The target was a Rieske 2Fe-2S domain-containing protein from an Actinomycetota bacterium.

Target sequence: MDEANQDILACSVNELKDAGKYILNYCGEEIVLFWNQGEIKVINNICIHKKRKLSQGFILQNRVVCPGHQWAFNLDSGYCRERDRTQQIYQSRIENEKVIIEFIKPDPIDLPNCDKTI

Starting minibinder sequence: NEEEMELMLELMRHLQEPAQEVITEIMRELPPVQKEIMKAMVKIMRKIKKKGISSVSRRTATTTTLTTITKILKRNKKMSKKYERKIKRIINQ

Co-folded model of the target and the binder:
């Protein structure tokens, strides 16, 4: 339970709005945040297909399109309809003008070497 | 709509890799032209499907698509020297 609900501080809301995206690494996972249509979207940055970076693709119609082979992941569900595969998404919230990510690591067995934020 | 996005992505996969890369960059950096580019690519893909995908070479699809995107960028005053040079190199290879 503890390892499934680790909150991490990503960035300020203004930082994200100004840049349009923000990338961080936590517990061996690379995560990208997008400012999309007035909402914060959080998704694993490493495409499940061939590990290209989603941050290097583009966003169209609430999907991020991977630059490698154009797998398109819905930014709310992570679902890629054409391939019937799902990219890991993360929930987020805003506290005191900061973006907080609710991180869940797929392998909770060993986390003592993970940096903790918040 | 969802069908149009799927057709655009299908066309992308039929293009030569350098074209996929420059179109991705354009779509990432120039949001105001995304919809117009998508709709043009949908039209191209529909024509390719009527002929049969195997009857249109990857090279021909690439040249047609990049020529159309060039027209869209120039009409919208979004063509840069960087994009123009990259596109010309791909078309003239």

All structures and binding effects described here were predicted by computation, and none was measured in a laboratory.

The predicted effect of changing binder leucine 9 to histidine was strongly detrimental to binding. In the starting design, which served as the first reference, Leu9 on helix 1 rested against target Val65 and Gln70. The variant could not be placed reliably on the target, so its contacts were unknown, but a polar ring may have been a poor partner for the nonpolar valine.

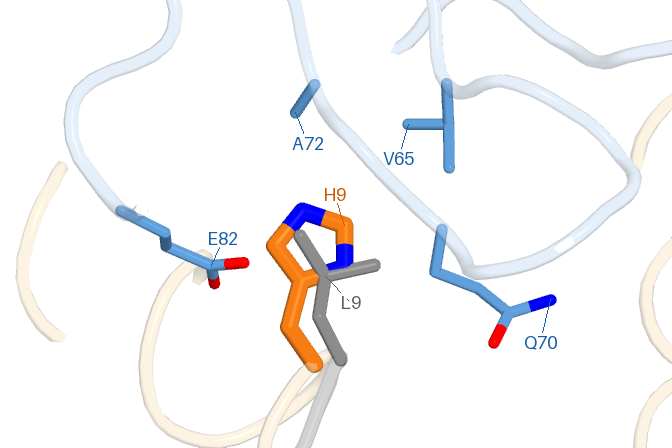
Binder leucine 9 (gray) to histidine (orange), with target Val65, Gln70, Ala72 and Glu82 in blue. Here and below, any dashes link polar atoms that lie close in one sampled model; the description keeps to bonds found in a majority of the models.

Arginine 28 to leucine and methionine 38 to glutamine were examined together, and predicted binding was greatly diminished. On binder helix 2, Leu28 still touched target Gln56 and Gly57 but lacked the arginine's contact with Phe58 and its hydrogen bond to the Gln56 backbone. On helix 3, Gln38 lay against target Leu60 as the methionine had. The losses at position 28 may have outweighed any relief from removing a positive charge near target Lys21, although this variant did not separate the two substitutions.

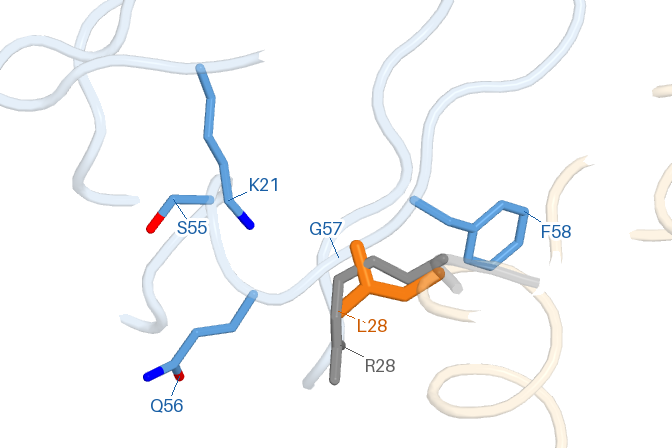
Binder arginine 28 to leucine, with target Lys21, Gln56, Gly57 and Phe58.

With methionine 12 changed to arginine, the binder was predicted to hold the target far less firmly. This helix 1 position kept its contact with target Gln70 and also reached Phe58, so the contacts alone did not explain the decline. One possibility was the cost of drawing a charged group out of water at a site that had accommodated a neutral side chain.

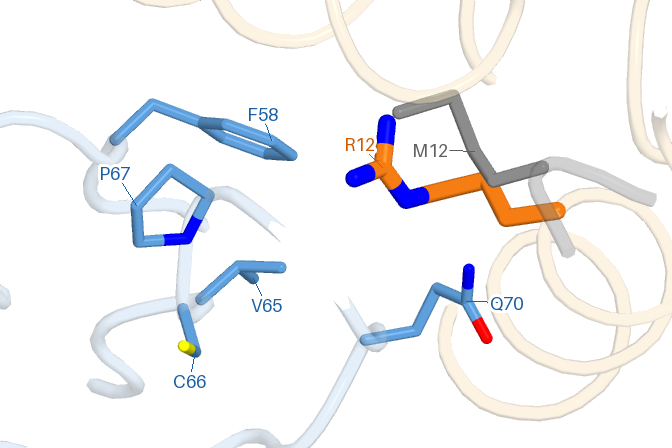
Binder methionine 12 to arginine, with target Phe58, Val65, Pro67 and Gln70.

The combined effect of threonine 24 to valine and arginine 28 to lysine, both on binder helix 2, was detrimental to computed binding. Val24 stayed against target Phe58 and Pro67 while exchanging Gly57 for Gln70. Lys28 hydrogen-bonded to target Gln56, but the arginine's bond to that residue's backbone and its contact with Phe58 were gone. Positive charge alone may not have replaced the broad guanidinium group, though the valine could also have contributed.

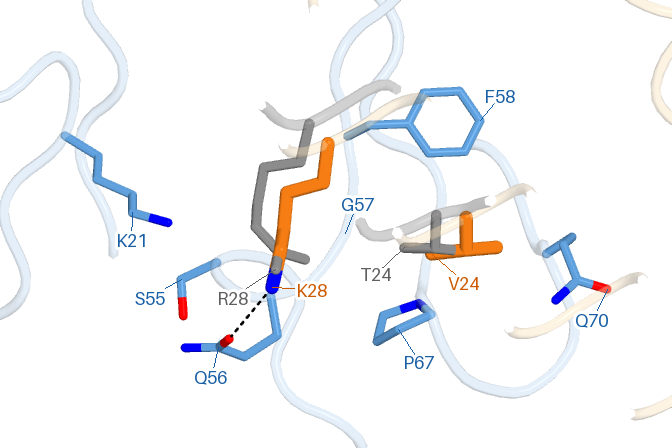
Binder threonine 24 to valine and arginine 28 to lysine, with target Gln56, Gly57, Phe58, Pro67 and Gln70.

Asparagine 1 to aspartate was examined next, and predicted binding was essentially unaffected. Either residue at the binder's amino terminus only grazed target Gln61, which suggested that the added charge had little to act on. The starting design remained the reference.

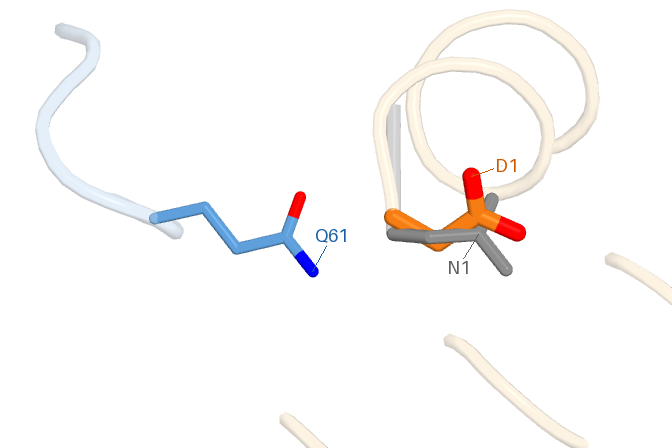
Binder asparagine 1 to aspartate, with target Gln61.

With methionine 5 to serine and methionine 8 to leucine, both on helix 1, the modelled binder held the target less firmly. Ser5 kept target Leu60 and hydrogen-bonded to Gln61 but no longer lay against Arg63, while Leu8 kept target Leu60 and lost Phe58. The salt bridge to target Arg63 passed from binder Glu2 to Glu6, and binder Arg28 also lost its contact with Phe58. Reduced coverage of nonpolar surface was a plausible cause, with the share of each substitution unresolved.

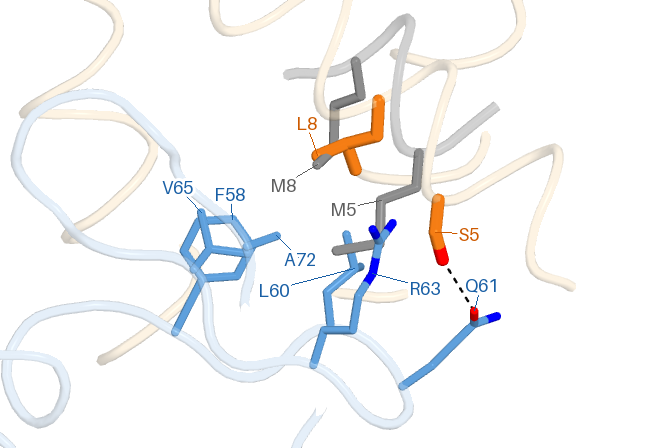
Binder methionine 5 to serine and methionine 8 to leucine, with target Phe58, Leu60, Gln61 and Arg63.

The predicted effect of glutamate 2 to aspartate together with leucine 9 to glutamate was strongly detrimental. Binder Asp2 preserved the salt bridges to target Arg63 and Arg81, though it no longer packed against the latter. Binder Glu9 gave up the leucine's contacts with target Val65 and Gln70 and brought a negative charge close to Glu82. Position 9 seemed the likelier source of the decline, since histidine alone had also been poorly tolerated there.

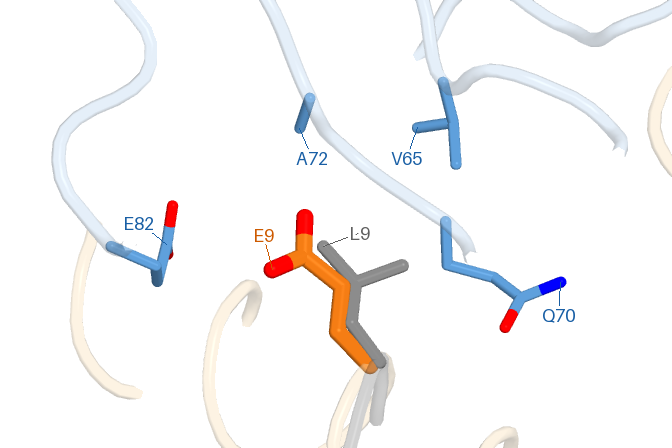
Binder leucine 9 to glutamate, with target Val65, Gln70, Ala72 and Glu82.

Methionine 5 to phenylalanine was examined alongside lysine 78 to leucine, and predicted binding was enhanced. Binder Phe5 retained the methionine's contacts with target Leu60 and Arg63 and extended to Gln61, Val65 and Ala72, although binder Leu9 lost touch with target Gln70. Position 78, in a binder loop, made no persistent contact with the target before or after. The aromatic ring probably filled a largely nonpolar patch more completely, but neither substitution was tested alone. Both were carried forward in the new reference.

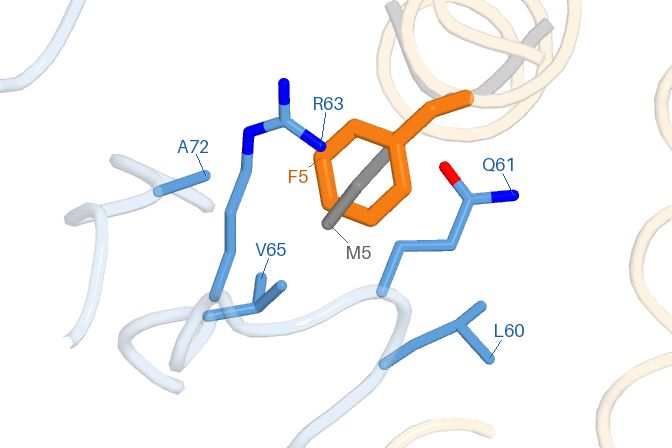
Binder methionine 5 to phenylalanine, with target Leu60, Gln61, Arg63, Val65 and Ala72.

With threonine 24 to methionine and arginine 28 to serine, the binder was computed to hold the target far less firmly than the new reference did. Met24 touched target Phe58, Val65 and Pro67. Ser28 hydrogen-bonded to the backbone of target Gly57 but reproduced none of the arginine's packing along Gln56, Gly57 and Phe58, and binder Arg13 lost its bond to the backbone of target Gln70. The result again suggested a need for the arginine at position 28, although each replacement had come with a second substitution.

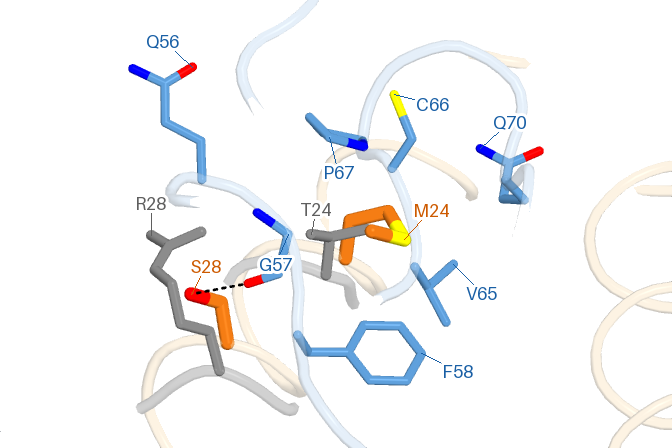
Binder threonine 24 to methionine and arginine 28 to serine, with target Gln56, Gly57, Phe58, Val65 and Pro67.

The joint effect of phenylalanine 5 to asparagine and arginine 13 to leucine on predicted binding was severely detrimental. In the reference, Phe5 covered the target patch around Leu60 and Val65, while Arg13, further along helix 1, formed a salt bridge with target Glu82 and a hydrogen bond to the Gln70 backbone. No dependable arrangement of the complex emerged for the variant, perhaps because the helix had lost a nonpolar anchor and a polar one at once.

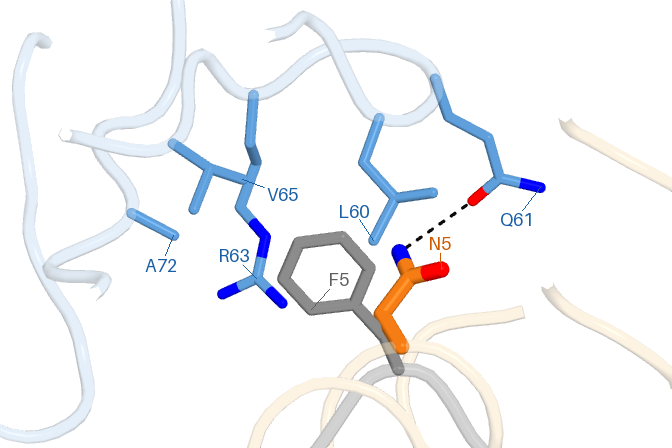
Binder phenylalanine 5 to asparagine, with target Leu60, Gln61, Arg63, Val65 and Ala72.

Phenylalanine 5 to glutamate was examined with leucine 11 to isoleucine, and modelled binding was diminished. Binder Glu5 touched target Leu60 and Gln61 and formed a salt bridge with Arg63, but did not reach Val65 or Ala72. Target Arg63 also gained binder Glu6 as a partner and lost Glu2. Position 11 on helix 1 had no lasting target contact in either form, so the likelier explanation was that the new charge pairs did not make up for the missing ring.

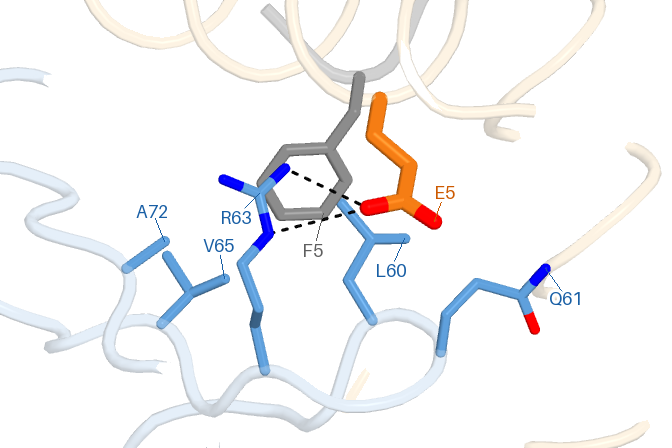
Binder phenylalanine 5 to glutamate, with target Leu60, Gln61, Arg63, Val65 and Ala72.

With phenylalanine 5 to asparagine as the only substitution, the binder was predicted to hold the target much less firmly. Asn5 touched target Leu60 and hydrogen-bonded to Gln61, but the packing against Arg63, Val65 and Ala72 disappeared. Binder Gln34 and Met38 on helix 3 also lost their packing against target Leu60. This variant isolated position 5 and suggested that the ring both covered its own patch and helped seat a neighboring helix.

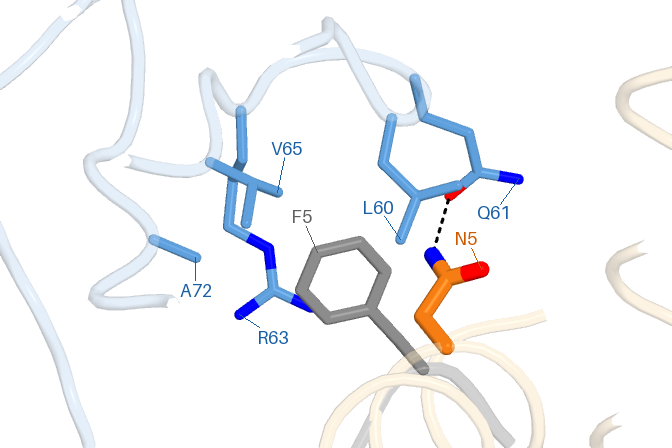
Binder phenylalanine 5 to asparagine, beside target Leu60, Gln61, Arg63, Val65 and Ala72.

The computed effect of phenylalanine 5 to glutamate paired with valine 56 to isoleucine was detrimental. Binder Glu5 again touched target Leu60 and paired with Arg63, which again exchanged binder Glu2 for Glu6. Residue 56, in a binder loop, made no consistent target contact. Both glutamate variants fell less far than the asparagine variants, possibly because the salt bridge partly offset the lost packing.

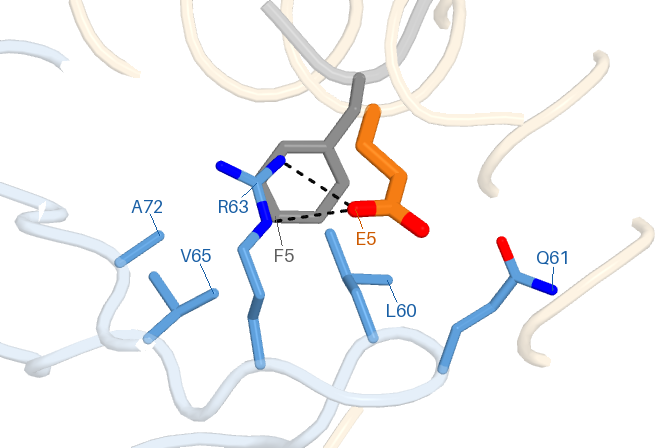
Binder phenylalanine 5 to glutamate, beside target Leu60, Gln61, Arg63, Val65 and Ala72.

Glutamate 2 to aspartate was then examined alone, and predicted binding was about the same. The shorter side chain on binder helix 1 maintained the salt bridge to target Arg63, so either acid appeared adequate. This supported the inference that Glu9 had caused the decline when the two were combined on the earlier reference. The substitution was not retained.

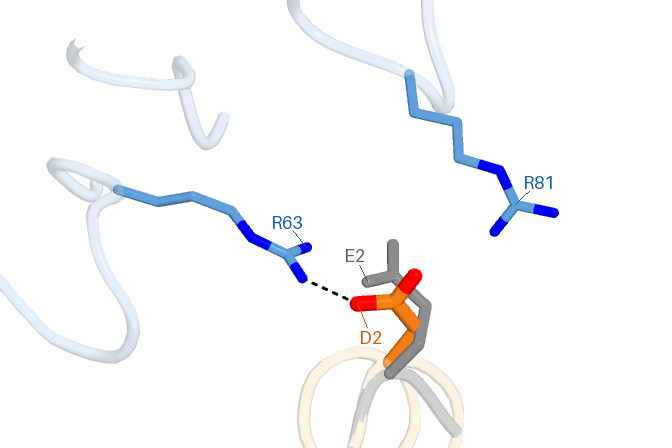
Binder glutamate 2 to aspartate, with target Arg63 and Arg81.

With glutamine 34 changed to leucine, the modelled binder held the target far less firmly. Gln34 on helix 3 had lain against target Leu60 and hydrogen-bonded to the backbone of Ile59, in a target strand. Leucine kept the packing but had no polar group to form the bond. That bond therefore seemed important, perhaps because it satisfied a backbone group that the binder shielded from water.

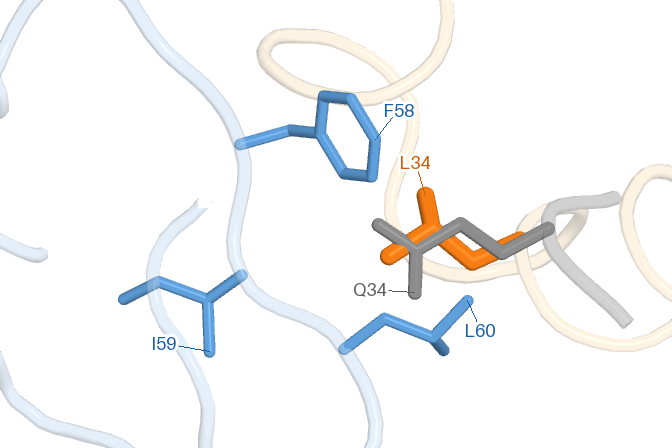
Binder glutamine 34 to leucine, with target Phe58, Ile59 and Leu60.

The effect of asparagine 1 to serine with methionine 38 to glutamine on predicted binding was neutral, and the reference was kept. Binder Gln38 remained against target Leu60, and both it and the backbone of Ser1 hydrogen-bonded to target Gln61. These bonds may simply have replaced similar ones to water. The apparent tolerance of Gln38 also pointed to Leu28 as the main liability in their earlier pairing.

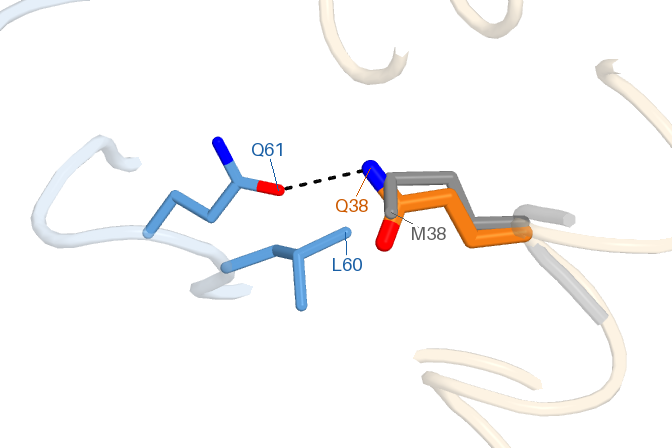
Binder methionine 38 to glutamine, with target Leu60 and Gln61.

When glutamate 6 to tyrosine was examined, predicted binding was enhanced. Glu6 on binder helix 1 had paired with target Arg81 in the starting design, but in the reference it lacked that bridge and sat near the like charge of target Glu82. Tyr6 lay against target Arg81 and Glu82 and hydrogen-bonded to Arg63. In addition, the backbone of binder Asn1 bonded to target Gln61, and binder Arg13 packed against target Gln70. The neutral ring probably relieved repulsion while adding contact surface, and this variant became the reference.

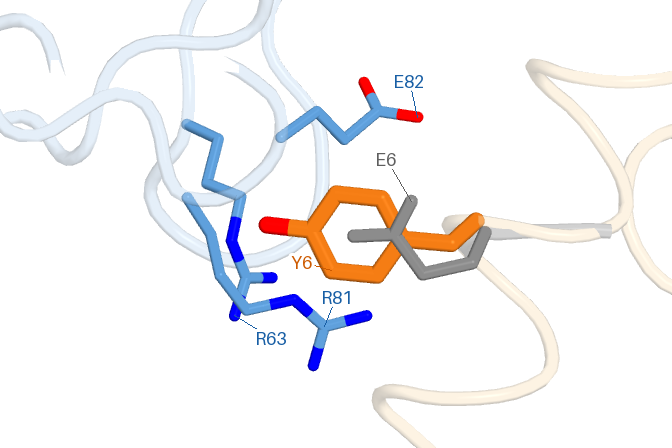
Binder glutamate 6 to tyrosine, with target Arg63, Arg81 and Glu82.

With methionine 12 changed to glutamine, the binder was expected to hold the target less firmly. Gln12 still touched target Gln70, but the hydrogen bond from binder Gln20 on helix 2 to that residue was lost. Together with the earlier arginine result, this suggested that position 12 was better served by a nonpolar side chain than by a polar or charged one. Methionine was retained.

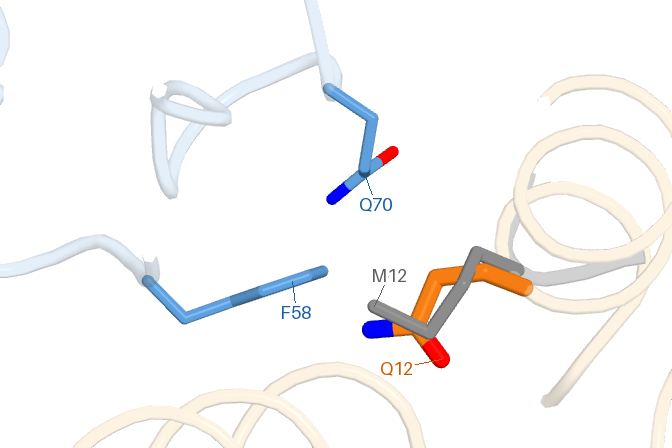
Binder methionine 12 to glutamine, with target Phe58 and Gln70.

The best design overall carried methionine 5 to phenylalanine, glutamate 6 to tyrosine and lysine 78 to leucine. Its predicted binding was far better than that of the starting design, and its interface was modelled with confidence.

Final sequence: NEEEFYLMLELMRHLQEPAQEVITEIMRELPPVQKEIMKAMVKIMRKIKKKGISSVSRRTATTTTLTTITKILKRNKLMSKKYERKIKRIINQ

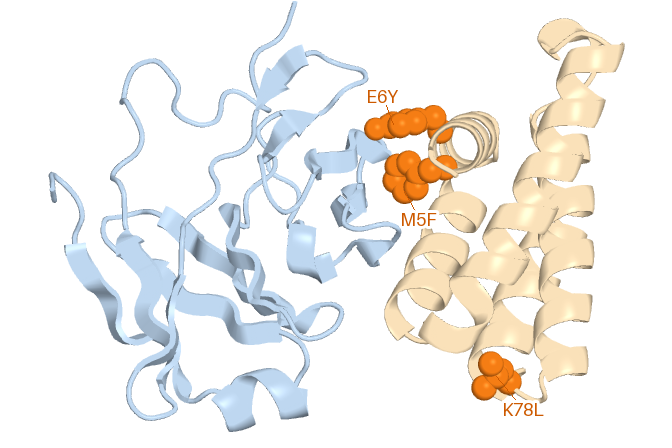
The whole final complex, with the target in pale blue, the binder in pale orange and the side chains that differ from the start as orange spheres.

Overall, the predictions favored a binder that covered the target's nonpolar strand residues Phe58, Leu60, Val65 and Ala72. On binder helix 1, this meant an aromatic ring at position 5 and nonpolar side chains such as Leu9 and Met12, the latter resting on target Gln70. Binder Met8, Met27 and Met38 completed the packing. Beside the mixed charges of target Arg63, Arg81 and Glu82, tyrosine was preferred to glutamate at binder position 6, while an acid at position 2 and Arg13 supplied salt bridges.

The predictions also favored keeping side chains that bonded to the target backbone, most clearly binder Gln34 and, on the evidence of paired substitutions, Arg28. Binder positions 1 and 38 appeared tolerant of the changes tried, though extra hydrogen bonds from them brought no evident gain. The changes to avoid were polar or charged residues at binder positions 5, 9 and 12, an acid close to target Glu82, shorter replacements for binder Arg28, and a side chain unable to hydrogen-bond at position 34.